Nanobody variants against Alicyclobacillus YlbF

The target is the cell fate regulator YlbF from Alicyclobacillus: MNPYDHAHALARAMQAWEPYQRAKRAKEAIERDEPTKQMVLDFYRRQYQLEAKRLRGEEPTQEELETLRRLSEIVQLHQDARAYLEADLELQRLWMDIQRIVAEPLEDVRLWSLDDIMREMGRES

The starting nanobody, numbered sequentially along its chain: EVQLVESGGGLVQAGGSLRLSCAASGFISGINNTYWYRQAPGKEREWVAAINSYGGTLYADSVKGRFTISRDNSKNTVYLQMNSLKPEDTAVYYCNVEYKVSPFFSFFYWGQGTQVTVSS

The two are predicted to dock like this:
């Protein structure tokens, strides 16, 4: 069986998984209340801005990270928003495990390791 | 270079507590997700807890209510407070940091592990 058939089967299995279904239900509930939807979108937008800052080589400050934490506490006062953020973290963990499993066999054929790549990036500075 | 150093493991009696630390060096920051995993002898490595960029946390059912993951961004260190320890918590505990390079692709860094042994 080729890898593409297995990848499609994996995608279907992920959609059937409880964390996905929880995220989907929470998303649907949030979408029925426009103020809550905008609050959750604003939160993710701010999180993305900090992640983009890091990718540009600028580390988020301690104050920026604390502000994001405080905002998340306010957002999570809404039951559906809290449910979505929790499900999202679980999906991120699931994806991390899946990514590791899929990538691990490819390490045998790579010329470079992760350590080599990171060392090369450091030399370019 | 990136290094993750776990510490705080040891021998403790059932019902006791330990606090594990995962100190990161290099260009790993608090915006990265951090996970704790554990591996008991003869068993597969299993996920224990997660903390994300804004302090959101998630726990495996087997440790919920007993373990608490936290982060100190000023020290670039993640902690796992383990209370009410049971013999079945005996394992090597590993810190794992996810470095996202896109929404769908990440590098992962693992520490060397720290042994936790809970005697009855």
């Amino acid at each position: 069986m080729n890898p593409y058939d297995h990848a499609h089967a994996l995608a279907r299995a992920m959609q059937a998984w409880e964390p996905y279904q929880r995220a989907k239900r929470a998303k649907e509930a949030i979408e029925r209340d426009e103020p809550t939807k905008q609050m959750v979108l604003d939160f993710y937008r701010r999180q993305y801005q900090l992640e983009a800052k890091r990718l540009r080589g600028e580390e988020p400050t301690q104050e920026e990270l604390e502000t994001l934490r405080r905002l998340s506490e306010i957002v999570q006062l809404h039951q559906d928003a809290r449910a979505y953020l929790e499900a999202d973290l679980e999906l991120q963990r699931l994806w991390m495990d899946i990514q590791r499993i899929v990538a691990e066999p490819l390490e045998d054929v790579r010329l470079w390791s992760l350590d080599d790549i990171m060392r090369e990036m450091g030399r370019e500075s | 270079e990136v290094q993750l150093v776990e510490s705080g493991g040891g021998l403790v009696q059932a019902g006791g507590s330990l606090r594990l630390s995962c100190a990161a060096s290099g260009f790993i920051s608090g915006i990265n997700n951090t996970y704790w995993y554990r591996q008991a002898p003869g068993k597969e490595r299993e996920w224990v807890a997660a903390i994300n960029s804004y302090g959101g946390t998630l726990y495996a059912d087997s440790v919920k209510g007993r373990f608490t993951i936290s982060r100190d961004n000023s020290k670039n260190t993640v902690y796992l407070q383990m209370n009410s320890l049971k013999p079945e918590d005996t394992a090597v505990y590993y810190c794992n940091v996810e470095y996202k390079v896109s929404p769908f692709f990440s590098f992962f860094y693992w520490g060397q592990g720290t042994q936790v042994t809970v005697s009855s």

All structures and binding outcomes here are computed predictions, not laboratory measurements.

1. The binder's Ile31 rests on the target's Glu51 and Arg54, while Gly56 grazes Leu89. Do phenylalanine in place of Ile31 and isoleucine in place of Gly56 hurt binding? No, they are predicted to help, and this becomes the best design so far. Phe31 also reaches the target's Leu50, Pro60 and Leu65, and Ile56 lies against Gln76, Leu85 and Leu89. Covering more nonpolar surface probably outweighs two lost hydrogen bonds to Arg54, though neither substitution can be credited alone.

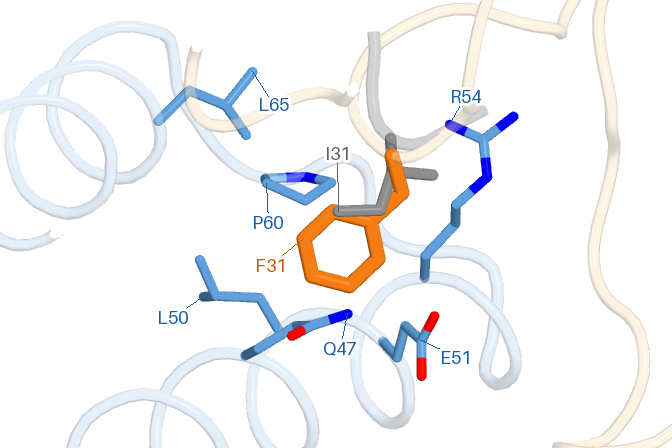
Phenylalanine in place of Ile31 near Leu50, Glu51, Arg54, Pro60 and Leu65, with the old side chain gray, the new one orange and target residues blue. In every panel, a dashed line is a polar contact in that particular model; the text counts only contacts that most of the models share.

2. What is expected from tyrosine in place of Phe27, which brushes the target's Arg54, and glutamate in place of Leu58, which lies on Glu86, Leu89 and Glu90? Binding is likely impaired relative to the best design so far. The binder shifts, and Tyr27 meets the target's Glu59. Glu58 forms a salt bridge with Arg93, but leaves Leu89 and sits near the like-charged Glu90, which may cancel the benefit.

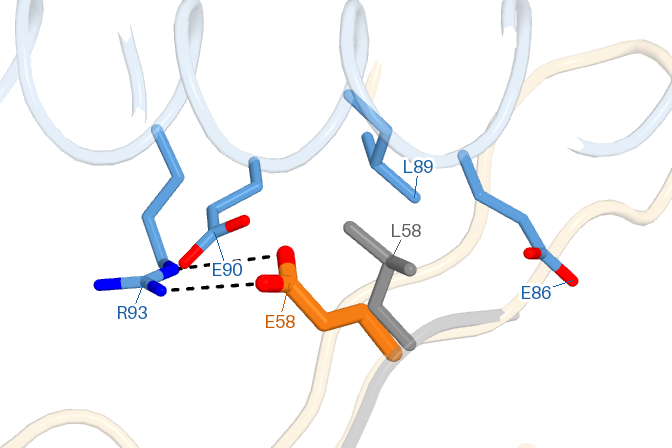
Glutamate in place of Leu58, near the target's Glu86, Leu89, Glu90 and Arg93.

3. The binder's Asn33 hydrogen-bonds to the target's Gln92. Does methionine in place of Asn33 strengthen or weaken the complex? The prediction is that it weakens it. Met33 touches the target's Leu89, but the hydrogen bond disappears and the binder moves, suggesting that a nonpolar contact cannot replace the small amide.

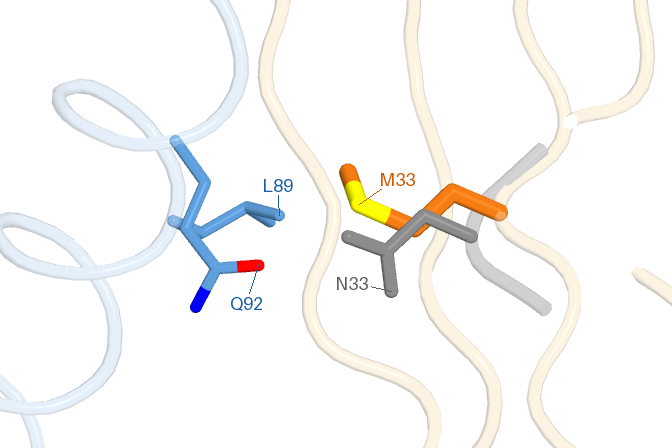
Methionine in place of Asn33, near the target's Leu89 and Gln92.

4. The binder's Phe27 only skims the target's Arg54, whereas Ile56 covers Gln76, Leu85 and Leu89. Would proline in place of Phe27 and tyrosine in place of Ile56 make it bind any differently? Yes, more weakly, by prediction. Pro27 makes no lasting contact, and Tyr56 gives up the target's Leu85 while hydrogen-bonding to Glu86. The ring may fit less well than isoleucine, or proline may distort CDR1.

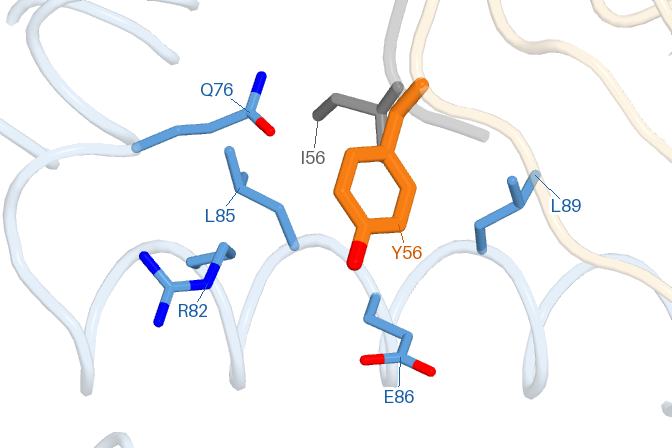
Tyrosine in place of Ile56, near the target's Gln76, Leu85, Glu86 and Leu89.

5. The binder's Leu58 spans the target's Glu86, Leu89 and Glu90, and Phe105 grazes Gln99. Do histidine in place of Leu58 and valine in place of Phe105 hurt binding? Yes, the predicted binding suffers. His58 hydrogen-bonds to Glu90 but leaves Glu86 and Leu89, while Val105 has no stable contact. Lost nonpolar packing is a plausible cause at either position.

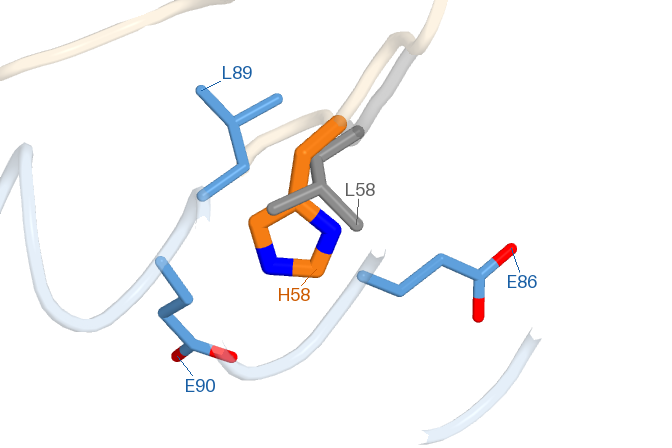
Histidine in place of Leu58, near the target's Glu86, Leu89 and Glu90.

6. How should isoleucine in place of Val101, which lightly touches the target's Leu55, compare with the best design so far? Binding is likely comparable, and the substitution is not kept. Ile101 is just as marginal against Leu55, so its extra carbon apparently finds little to cover.

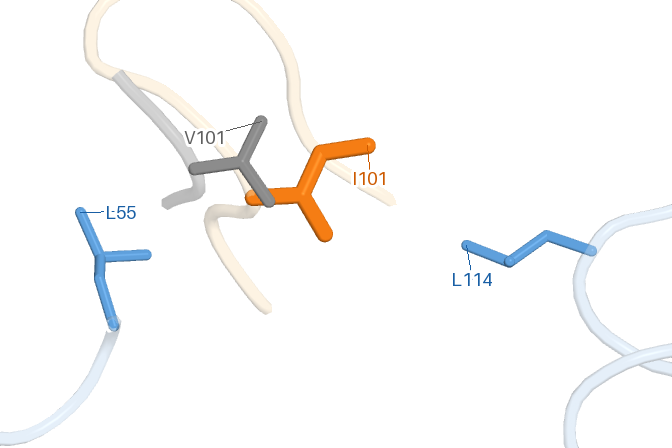
Isoleucine in place of Val101, with the target's Leu55 and Leu114.

7. The binder's Gly30 brushes the target's Arg54, and Tyr35 rests on Arg93 and Met96. Do valine in place of Gly30 and leucine in place of Tyr35 strengthen or weaken the complex? They weaken the modelled complex. Leu35 keeps both partners, but Val30 holds none, and neighboring Phe31 loses the target's Glu51. The loop may need glycine's flexibility, or leucine may fill less space than the ring.

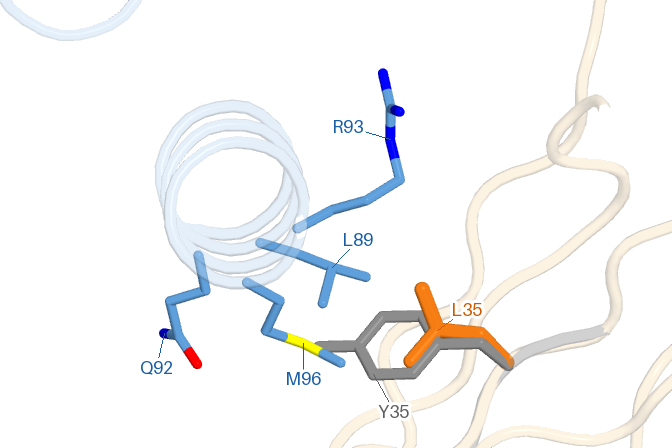
Leucine in place of Tyr35, near the target's Arg93 and Met96.

8. Would arginine in place of Asn33, a hydrogen-bond partner of the target's Gln92, change how the binder holds on? Yes, it is expected to bind more weakly. Arg33 retains the bond and also presses against Gln92, so the contacts do not explain the loss. As with methionine, a long side chain may fit poorly here.

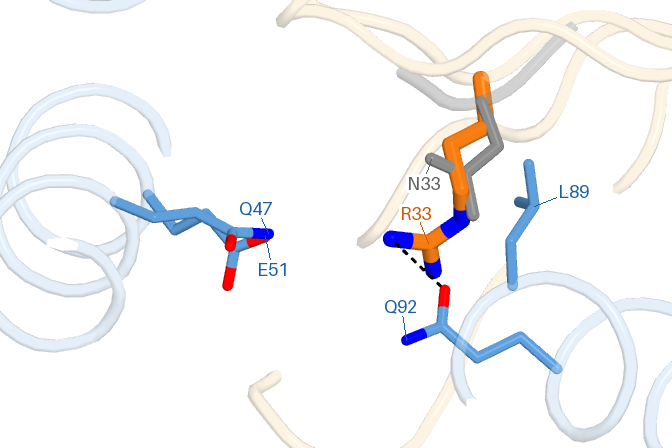
Arginine in place of Asn33, near the target's Leu89 and Gln92.

9. In CDR3, Lys100 makes only glancing contact with the target's Glu51, Leu55 and Gln92. Does glutamine in place of Lys100 hurt binding? Yes, according to the prediction. Gln100 hydrogen-bonds to the target's Tyr48, but the binder's Phe31 comes off Arg54. The positive charge near Glu51 may matter more than lysine's light contacts suggest.

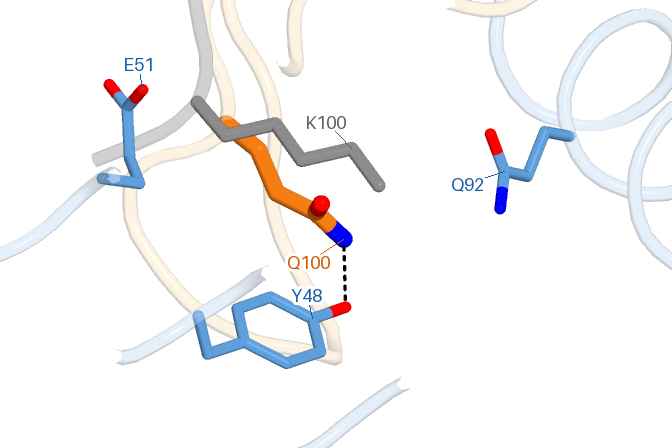
Glutamine in place of Lys100, near the target's Tyr48, Glu51 and Gln92.

10. In CDR2, Tyr54 nestles against the target's Phe43, Gln47 and Leu68, with a backbone hydrogen bond to Ser72. What is the expected effect of histidine in place of Tyr54? Binding likely falls below the best design so far. His54 keeps these partners and adds a backbone bond to Gln76, so no missing contact accounts for this. A smaller, more polar ring perhaps fills the pocket less well.

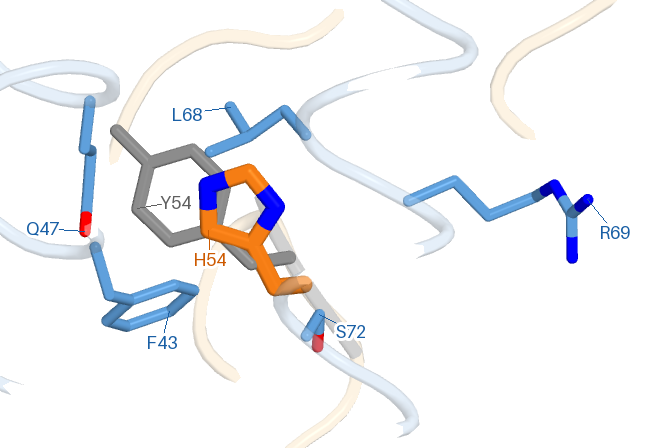
Histidine in place of Tyr54, near the target's Phe43, Gln47, Leu68 and Ser72.

11. Does tryptophan in place of Phe108, which sits on the target's Met96, strengthen or weaken the complex? It is predicted to strengthen it, and this variant is now the best design so far. Trp108 extends across the target's Met96, Gln99 and Arg100. The binder's Asn96 gains a hydrogen bond to Arg100, and its Tyr99 and Lys100 regain theirs to Arg54. The broader ring probably anchors CDR3 more firmly along the helix.

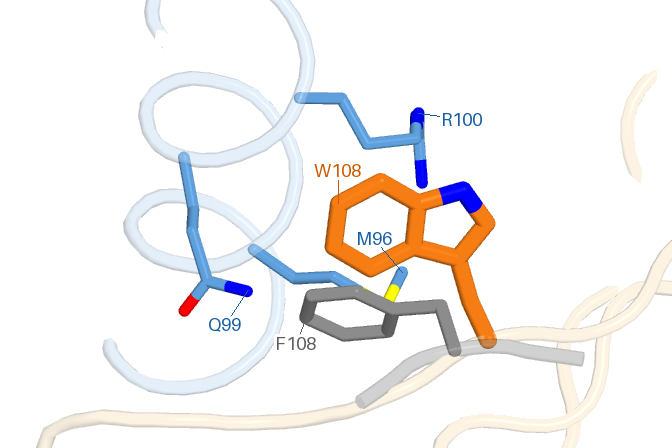
Tryptophan in place of Phe108, near the target's Met96, Gln99 and Arg100.

12. The binder's Tyr54 now touches the target's Phe43, Gln47, Leu68, Arg69 and Ser72, hydrogen-bonding to Gln47 and Ser72. Would lysine in place of Tyr54 make any difference? Yes, predicted binding is far weaker. No reliable binding arrangement emerges, so new contacts cannot be described. A flexible, charged chain presumably cannot stand in for a ring between Phe43 and Leu68.

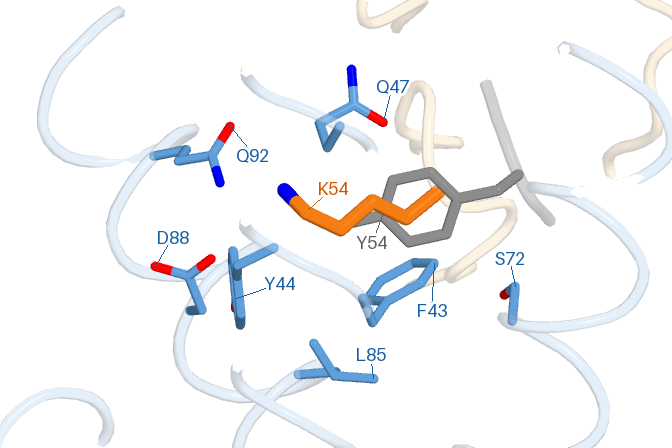
Lysine in place of Tyr54, with the target's Phe43, Gln47 and Ser72.

13. Does glutamine in place of Glu98, a CDR3 residue lying against the target's Met96, hurt binding? No, predicted binding improves, making this the best design so far. Gln98 keeps Met96, touches Gln92 and hydrogen-bonds to its backbone, while the binder's Lys100 forms a salt bridge with the target's Glu51. An amide can donate a hydrogen bond where a carboxylate cannot, and is probably easier to bury beside methionine.

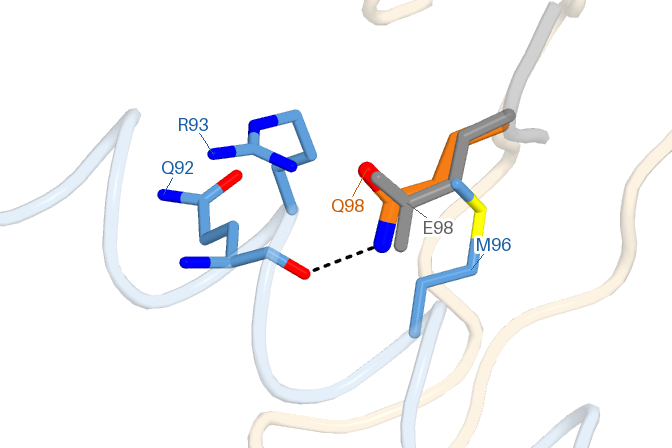
Glutamine in place of Glu98, near the target's Gln92, Arg93 and Met96.

14. What is expected from histidine in place of Trp108, which covers the target's Met96, Gln99 and Arg100? Binding is likely much poorer than in the best design so far. His108 reaches only Met96, the binder shifts, and its Phe31 loses the target's Leu50 and Arg54. With tryptophan also ahead of phenylalanine, a large hydrophobic ring appears to suit this spot.

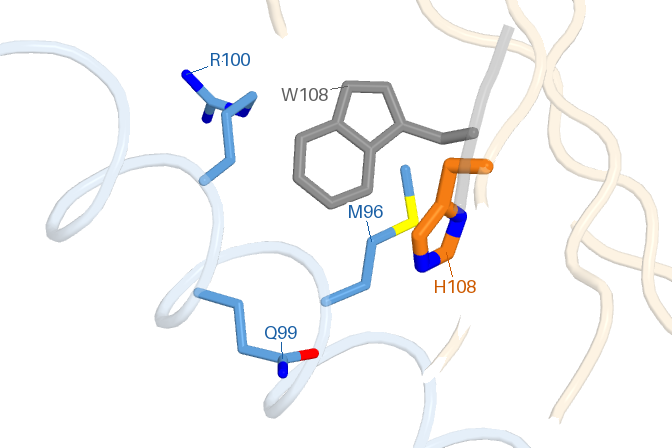
Histidine in place of Trp108, near the target's Met96, Gln99 and Arg100.

15. The binder's Ser29 hydrogen-bonds to the target's Glu59, and Phe31 contacts Leu50, Glu51, Arg54, Pro60 and Leu65. Do aspartate in place of Ser29 and tyrosine in place of Phe31 strengthen or weaken the complex? The computed complex is weaker. Asp29 loses the bond and only skims Pro60, while Tyr31 bonds to the backbone of the target's Gln47 and abandons Pro60 and Leu65. Repulsion from Glu59, the ring's changed footing, or both could be responsible.

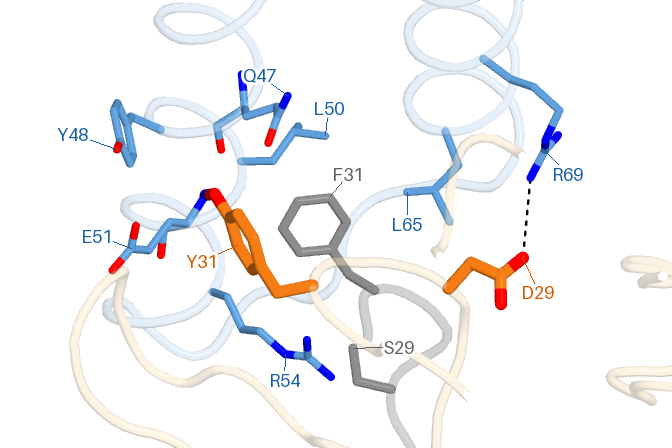
Tyrosine in place of Phe31 and aspartate in place of Ser29, with the target's Gln47, Leu50, Glu51, Arg54 and Leu65.

16. The binder's Asn33 touches the target's Leu89 and bonds to Gln92, while Leu58 covers Glu86, Leu89 and Glu90. Would serine in place of Asn33 and asparagine in place of Leu58 alter binding? Yes, it is predicted to be far weaker. Ser33 seems too short to hold any contact. Asn58 keeps Leu89 and bonds to the Glu86 backbone, but leaves Glu90. The binder's Gln98 and Phe104 also lose hydrogen bonds, suggesting that the pair loosens the wider interface.

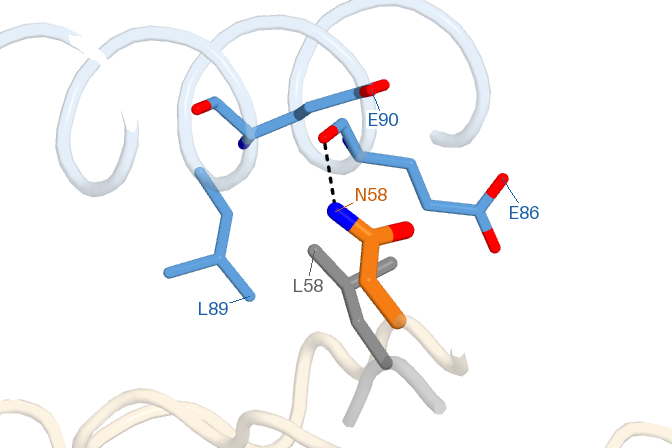
Asparagine in place of Leu58, near the target's Glu86, Leu89 and Glu90.

17. With Gln98 and Trp108 present, does histidine in place of Tyr54, which rests on the target's Phe43, Gln47, Leu68 and Ser72, hurt binding? Yes, the predicted loss is large. His54 hydrogen-bonds to Gln47 and Gln76 but no longer reaches Leu68, and the binder's Ile56 slips off the target's Leu89. Polar bonds again seem a poor exchange for tyrosine's larger ring.

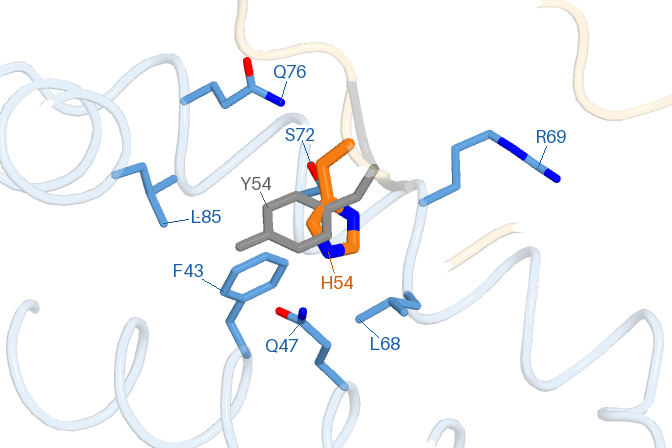
Histidine in place of Tyr54, near the target's Phe43, Gln47, Leu68, Ser72 and Gln76.

The best design overall is variant 13, which carries Phe31, Ile56, Gln98 and Trp108. Its interface is modelled with confidence, and it is predicted to bind far better than the starting nanobody.

Its sequence is: EVQLVESGGGLVQAGGSLRLSCAASGFISGFNNTYWYRQAPGKEREWVAAINSYGITLYADSVKGRFTISRDNSKNTVYLQMNSLKPEDTAVYYCNVQYKVSPFFSFWYWGQGTQVTVSS

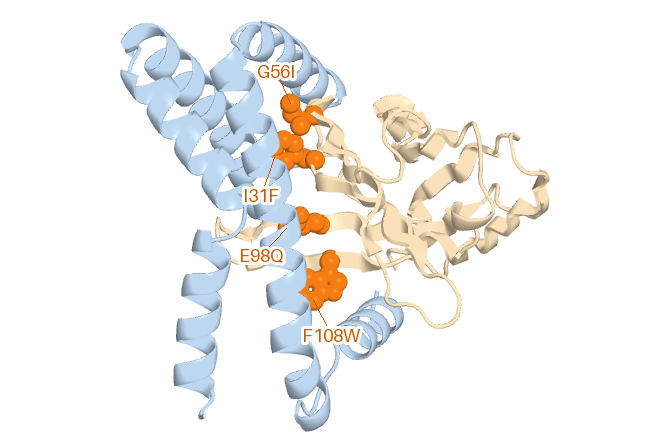
The final complex, with the target pale blue, the binder pale orange and side chains that differ from the start as orange spheres.

Against this target, the predictions favor large rings at two binder positions: tyrosine at 54, against the target's Phe43 and Leu68, and tryptophan at 108, across Met96, Gln99 and Arg100. They also favor phenylalanine at 31, near the target's Leu50, Pro60 and Leu65, and isoleucine at 56 and leucine at 58 around Leu89, although these positions were changed only in paired substitutions. The preferred polar residues are asparagine at 33 and glutamine at 98, both bonding to the target's Gln92, and lysine at 100, opposite Glu51.

The predictions argue against histidine or lysine at binder position 54, histidine at 108, longer side chains at 33, and glutamine at 100. Trading nonpolar packing for a new hydrogen bond or salt bridge, as at position 58, repeatedly accompanies weaker predicted binding.